The binder covers a largely helical surface of the YhcG N-terminal domain-containing protein from Xylanibacter, where aromatic and other nonpolar side chains lie alongside polar residues and positively charged arginines. It is an 80-residue minibinder that starts out making most of its contacts through helices 3 and 4. Every structure and binding effect described here is computed, not measured.

Target sequence: MEEVGKYAQPEAQMLIEDLRQIVKQARIHVAATANYELTMMYWHIGERINRDLLGNQRVEYGKQIVTQVATQLQEEYGKRGFETRNIRRMMQFASLFT

Starting binder: MTEEQKEMLIKIMLKALKGDPEAGKLLLEFVELVKDEYEGLTKDEFAYELAEYVKENSDLDEDDIDFLRQLLAFAVHQVQ

Modelled complex:
Amino acid sequence: MEEVGKYAQPEAQMLIEDLRQIVKQARIHVAATANYELTMMYWHIGERINRDLLGNQRVEYGKQIVTQVATQLQEEYGKRGFETRNIRRMMQFASLFT
Amino acid sequence: MTEEQKEMLIKIMLKALKGDPEAGKLLLEFVELVKDEYEGLTKDEFAYELAEYVKENSDLDEDDIDFLRQLLAFAVHQVQ
């Protein structure tokens, strides 16, 4: 049993460790849940762009569409997360898990 | 995780960053291999633990780590 709180009574040390675990688990759960919803959004965005490129395989279209998508999404939803590099990462992500 | 499994995870993550087409399959196989060690965790918590290991045991920048977090979250949810 790891020592918890130098000044706590022995019974309080077990209580404090239990409470610490409750707080830790809740904080992990919140962070992980928000991350998964963002993950699924990125997968779907990447998949939809990849599918569009299969329907139009002109090299110039492929180069231009990523930039256009990034610009439009940034205008509508803010720049964070929708940079061109991140859009390409979404496409790569969807390609890894079809 | 054993030391071999820890090394395997890092190798798979580096392959994913390089765009290796096999990285997705390898990651799903890896998650299947180790999932029983994390049975007491939710899928979200399991993915979080793997991502934290990669963050703490690599020199990758935050953008790369964010990408890998997404891959790990997806893979864990696909297996379980």

Each design is compared with the baseline, the best design up to that point.

## Histidine at position 44

In which direction does predicted affinity move with D44H? It stays about where it is. In helix 3, the binder's Asp44 rests against target Ala32 and hydrogen-bonds to Thr33. His44 touches both and reaches target Tyr36, but lacks the hydrogen bond. The trade appears roughly even, and the starting design remains the baseline.

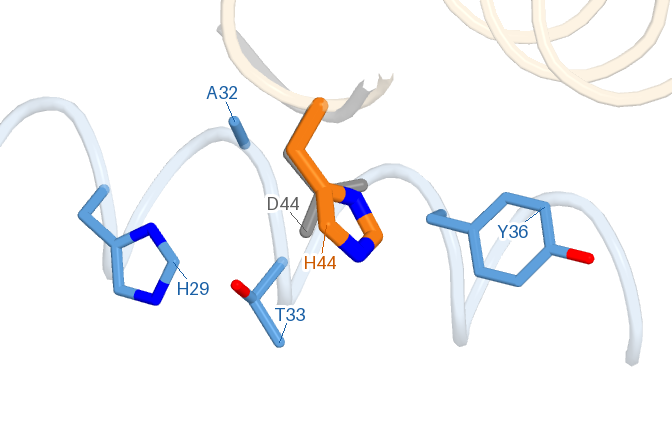
D44H beside target His29, Ala32, Thr33 and Tyr36, with the old side chain gray, the new one orange and target residues blue. Throughout, dashed lines are the polar contacts of just the one model drawn; the text follows the consensus of the predictions, so the two can differ.

## Positions 17 and 44

Could L17W with D44Q cost the binder some of its grip? No, the predicted grip tightens greatly. In binder helix 1, Leu17 grazes target Arg89 and Gln92, while Trp17 grazes only Arg89. The neutral, longer Gln44 leaves target Ala32 and Thr33 to lie against Tyr36.

The binder's Glu45 also gains packing and a hydrogen bond with target His29, and its Tyr48 reaches target Asn35. Helix 3 may be better seated, though neither mutation can take the credit alone. Both are carried forward.

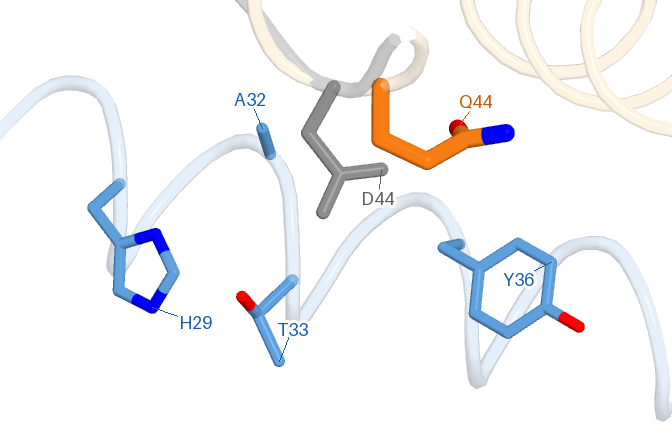
D44Q with target His29, Ala32, Thr33 and Tyr36.

## Positions 48 and 49

Can Y48Q with E49D be regarded as beneficial? No, the pair is predicted to be highly detrimental. In helix 3, the binder's Tyr48 lies across target Ala31, Ala32 and Asn35, and its Glu49 brushes Ile28. Neither replacement keeps a steady contact. Binder Gln44 shifts from target Tyr36 to Ala32, and binder Glu45 loses target His29.

Removing a broad ring from a patch of small side chains is a plausible cause, but the shortened acid may contribute. Both mutations are dropped.

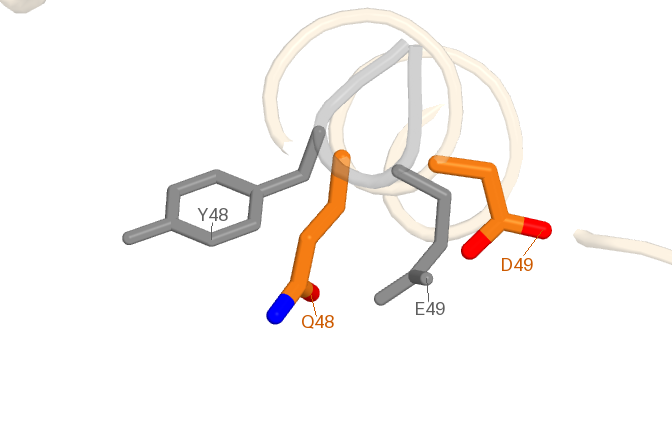
Y48Q and E49D, with the old binder laid onto the new pose and no target residue close enough to draw.

## Leucine at position 70

Would ordering Q70L give me a better binder? No, the prediction is for a far worse one. The binder's Gln70, in helix 4, sits against target Thr39, Tyr42 and Phe93. Leucine might seem suited to such aromatic neighbors, but this design yields no reliable pose, so there are no new contacts to explain the result. The baseline keeps Gln70.

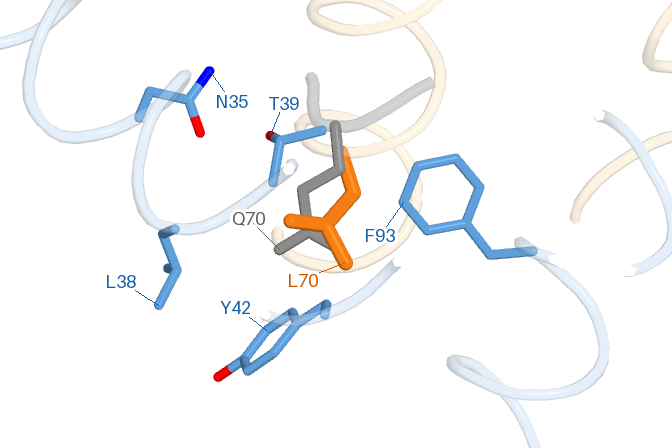
Q70L with target Asn35, Leu38, Thr39, Tyr42 and Phe93.

## Phenylalanine at position 41

Compared with the baseline, does L41F improve binding? No, predicted binding declines sharply. The binder's Leu41 lies in a loop and only skims target Gln25. With Phe41, the complex cannot be modelled confidently. The larger ring might disturb the loop, but that is conjecture. Leu41 stays.

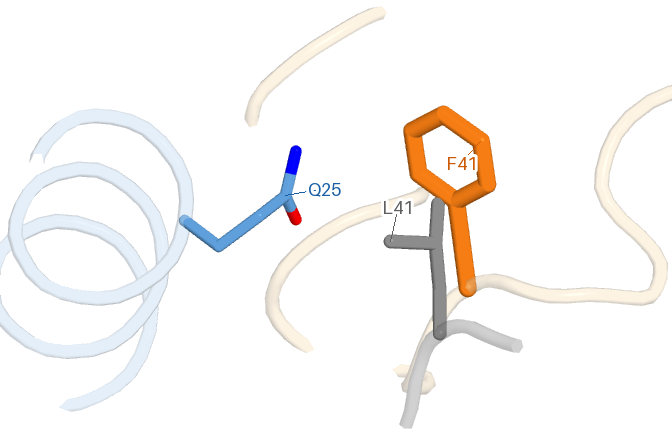
L41F near target Gln25.

## Glutamate at position 44

Which way does Q44E move predicted affinity? Steeply downward. Glutamate has nearly the shape of glutamine but carries a negative charge, and it touches target Ala32 instead of Tyr36. Binder Tyr48 loses target Asn35, binder Ala75 loses Phe97, and a backbone hydrogen bond between binder Asp63 and target Arg89 disappears.

This single mutation suggests that the site prefers an amide to an acid. Neutrality alone seems insufficient, since histidine, usually uncharged, does no better than aspartate. Gln44 stays.

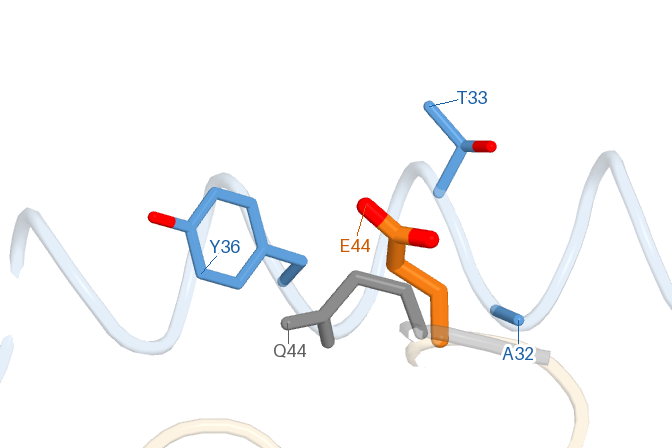
Q44E with target Ala32, Thr33 and Tyr36.

## Positions 6, 28 and 70

Could K6L, L28K and Q70L together loosen the binder's hold? No, the modelled hold tightens. Position 6, in binder helix 1, has no steady target contact before or after. In helix 2, Lys28 gives up the contact Leu28 makes with target Phe97. Leu70 meets target Thr39, Tyr42 and Phe93, as Gln70 does, but with a nonpolar side chain.

Binder Trp17 now lies against target Arg89 and forms a backbone hydrogen bond with Gln92, while binder Gln78 reaches target Phe97. In exchange, binder Asp64 loses its salt bridges to target Arg85 and Arg89, and binder Phe67 leaves target Gln92. Since Q70L fares badly alone, its effect appears to depend on the accompanying mutations. All three enter the baseline.

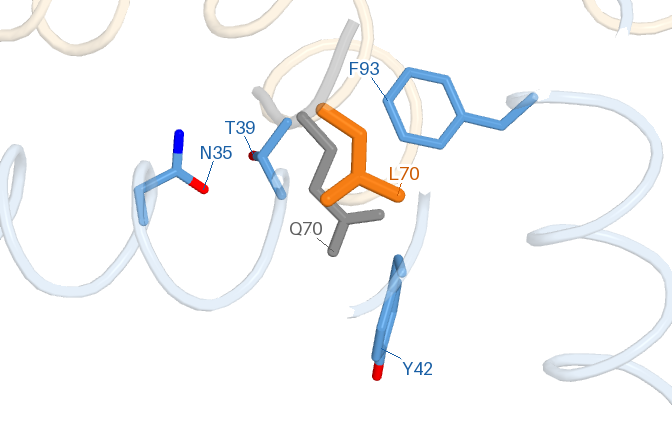
Q70L with target Asn35, Thr39, Tyr42 and Phe93.

## Positions 18 and 67

Is K18Y with F67I beneficial for engaging the target? No, it is detrimental in the prediction. Binder position 18, in helix 1, only grazes target Gln92 with either side chain. In helix 4, Ile67 keeps Phe67's contact with target Arg89, while binder Leu70 trades target Phe93 for Leu38.

A flat ring may suit the arginine's positively charged face better than a branched chain does, although K18Y could share the blame. Neither mutation is kept.

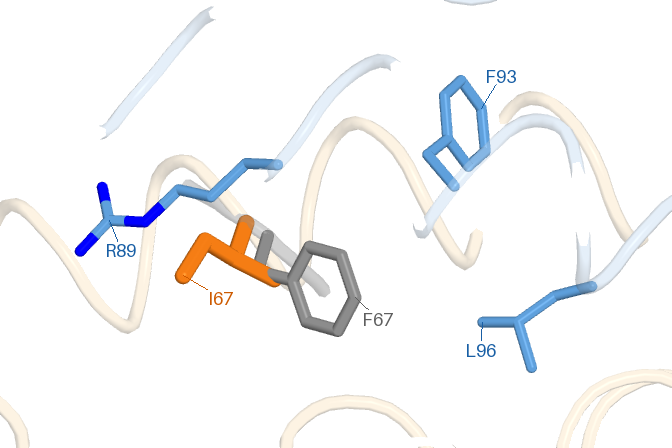
F67I with target Arg89, Phe93 and Leu96.

## Positions 63, 70 and 78

Would D63K, L70F and Q78H make a better binder to order? No, they make a far worse one by prediction. All three lie in binder helix 4. Asp63 forms a salt bridge with target Arg85, whereas Lys63 puts a positive charge beside it. Phe70 keeps target Thr39 and Tyr42 but misses Phe93, and His78 lacks Gln78's contact with target Phe97.

Charge repulsion is a likely contributor, but each mutation gives something up. The baseline stands.

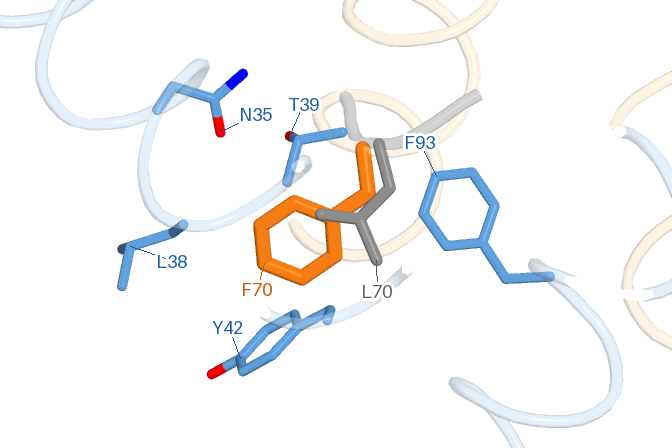
L70F with target Asn35, Leu38, Thr39, Tyr42 and Phe93.

## Glutamate at position 64

Does the D64E version bind better than the baseline? Yes, predicted binding improves. Neither Asp64 nor Glu64, in binder helix 4, touches the target steadily. Elsewhere, binder Trp17 gains a backbone hydrogen bond with target Arg89, and binder Phe67 reaches target Phe93.

The effect seems indirect. Glutamate generally favors helices more than aspartate does, so it may steady this segment while preserving its charge. D64E joins the baseline.

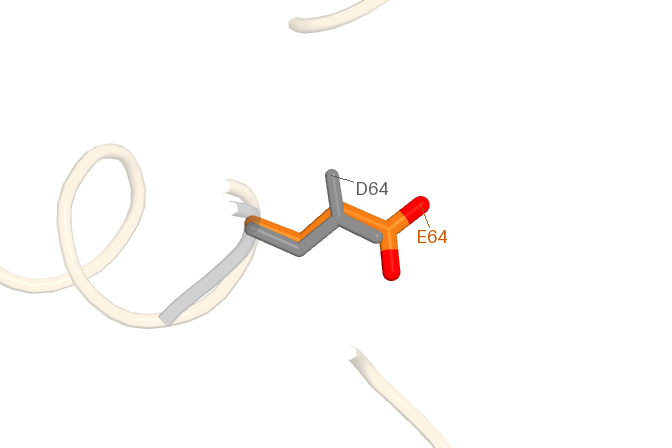
D64E, with no target residue close enough to draw.

## Phenylalanine at position 77

Where does predicted affinity go with H77F? Far downward. The binder's His77, in helix 4, contacts target Tyr36 and Met40, while Phe77 keeps only Tyr36. The smaller, polar ring may fit between these neighbors better, and added hydrophobicity does not appear to compensate. His77 is retained.

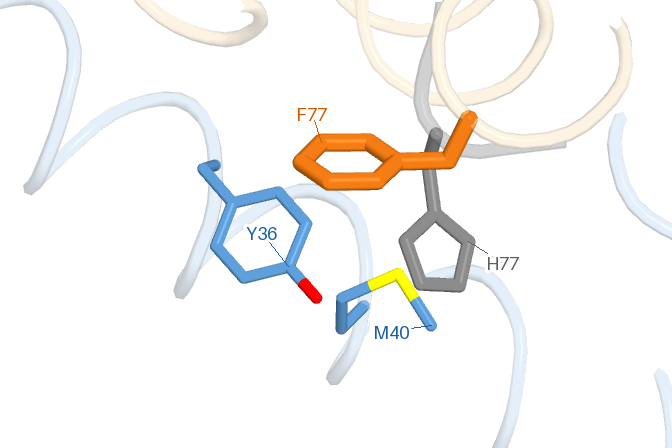
H77F with target Tyr36 and Met40.

## Positions 17 and 27

Might W17Q with L27D weaken the binder's grip? Yes, the computed grip loosens greatly. Binder Gln17 keeps the backbone hydrogen bond with target Gln92 but loses Trp17's packing and hydrogen bond with Arg89. In helix 2, binder Leu27 only brushes target Phe97, whereas Asp27 sets a charge against that nonpolar ring.

Binder Asp63 gains a salt bridge to target Arg89, and binder His77 a hydrogen bond to Tyr36. However, the binder's Ala16, Phe67 and Ala75 lose target Gln92, Phe93 and Phe97, respectively. Either the lost ring or the added charge could be responsible, and both mutations are discarded.

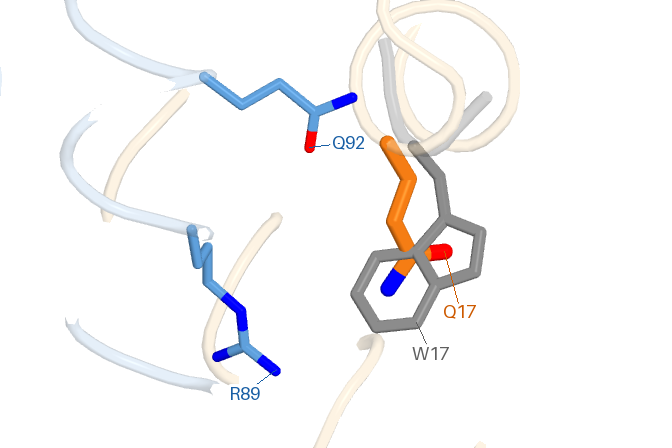
W17Q with target Arg89 and Gln92.

## Asparagine at position 27

Can L27N be considered beneficial? No, it is predicted to be detrimental. Like Leu27, the binder's Asn27 makes only glancing contact with target Phe97. Yet binder Ala75 and Gln78 both lose that ring, and binder Ala16 loses its backbone hydrogen bond with target Gln92.

Leucine may support the packing of the binder's own helices, which would also fit the poor showing of the Asp27 design. Leu27 stays.

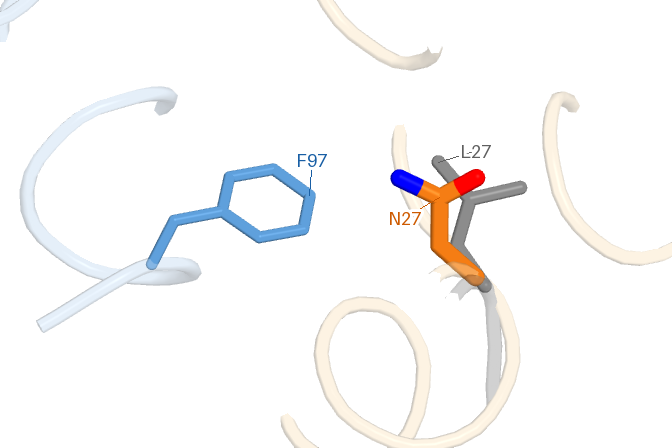
L27N near target Phe97.

## Lysine at position 69

Would ordering R69K get me a better binder? No, it is expected to be about equivalent. Binder position 69, in helix 4, makes a backbone hydrogen bond with target Asn35 in both designs. Keeping that bond and the positive charge probably explains the tolerance. The baseline retains Arg69.

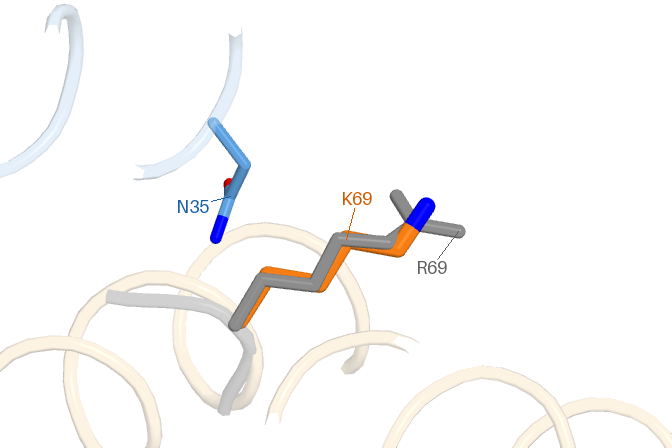
R69K near target Asn35.

## Positions 44, 49 and 67

Against the baseline, do Q44D, E49A and F67V improve binding? No, modelled binding falls a long way. Binder Asp44 keeps target Tyr36 and adds Ala32, but Ala49 loses Glu49's contact with target Ile28. Binder Val67 scarcely reaches target Arg89, whereas Phe67 lies against both Arg89 and Phe93. The binder's Trp17 also loses its backbone hydrogen bond to target Arg89, Ala75 loses target Phe97, and His77 loses target Met40.

The result echoes the earlier designs with an acid at 44 or no ring at 67, without isolating either cause. None of the three is kept.

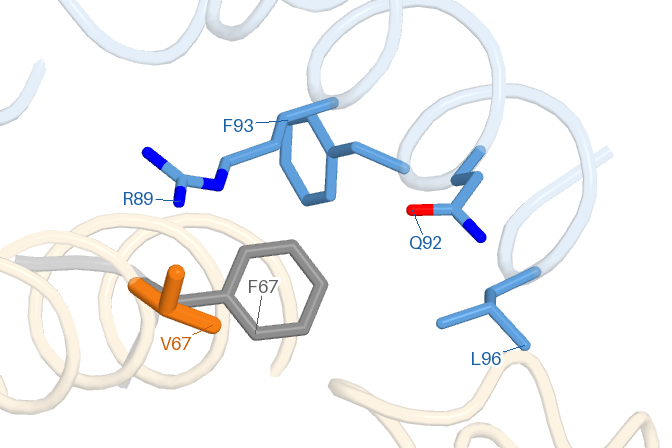
F67V with target Arg89, Gln92, Phe93 and Leu96.

## Positions 23 and 71

In which direction do A23V and L71Q take predicted affinity? Sharply downward. In binder helix 2, Ala23 grazes target Leu96, while the larger Val23 presses on Leu96 and Phe97. In helix 4, Gln71 keeps Leu71's contact with target Phe97. Binder Leu27 also settles against that ring, but binder Ala75 and Gln78 leave it, and Trp17 loses its backbone hydrogen bond to target Arg89.

Valine may crowd the site, or a polar amide may suit this hydrophobic patch poorly. Both mutations are dropped.

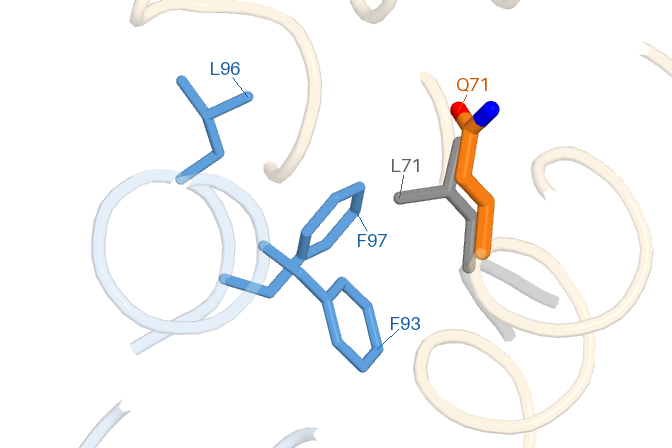
L71Q with target Phe93, Leu96 and Phe97.

## What the target wants

The best design carries K6L, L17W, L28K, D44Q, D64E and Q70L. It is predicted to bind far better than the starting design, with a confidently modelled interface.

Final binder: MTEEQLEMLIKIMLKAWKGDPEAGKLLKEFVELVKDEYEGLTKQEFAYELAEYVKENSDLDEDEIDFLRLLLAFAVHQVQ

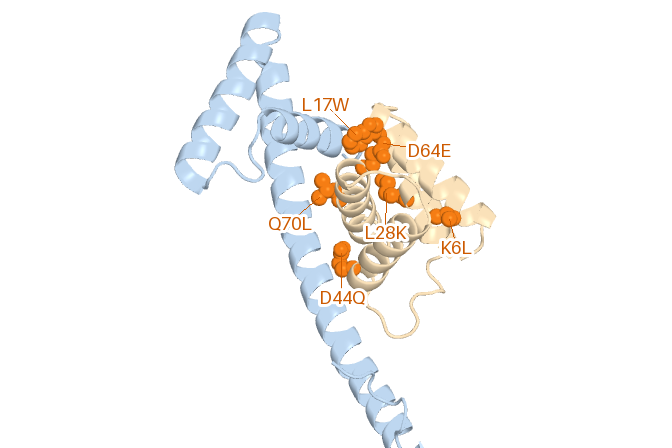
The final complex, with the target pale blue, the binder pale orange and side chains that differ from the start as orange spheres.

The predictions favor a largely nonpolar face on binder helix 4. Phe74, never varied, contacts target Thr39, Met40, Trp43, Phe93 and Phe97. Around it, the binder's Leu71 and Ala75 meet Phe97, Phe67 meets Arg89 and Phe93, and Leu70 meets Thr39, Tyr42 and Phe93, though that leucine is favored only alongside K6L and L28K. Polar residues flank this face, with binder Asp63 opposite target Arg85, His77 against Tyr36 and Met40, and Gln78 by Phe97.

On binder helix 3, the favored designs place a neutral amide at 44 against target Tyr36, glutamates at 45 and 49 by His29 and Ile28, and an aromatic ring at 48 over Ala31, Ala32 and Asn35. Helix 1 contributes Trp17 beside target Arg89 and Gln92. Binder Leu27 and Glu64 seem to help indirectly, and position 69 accepts arginine or lysine.

Single mutations argue, in the predictions, against glutamate at binder position 44, asparagine at 27, and phenylalanine at 41 or 77. Combined mutations warn less directly against a positive charge at 63, a polar residue at 71, and removing the rings at 17, 48 or 67.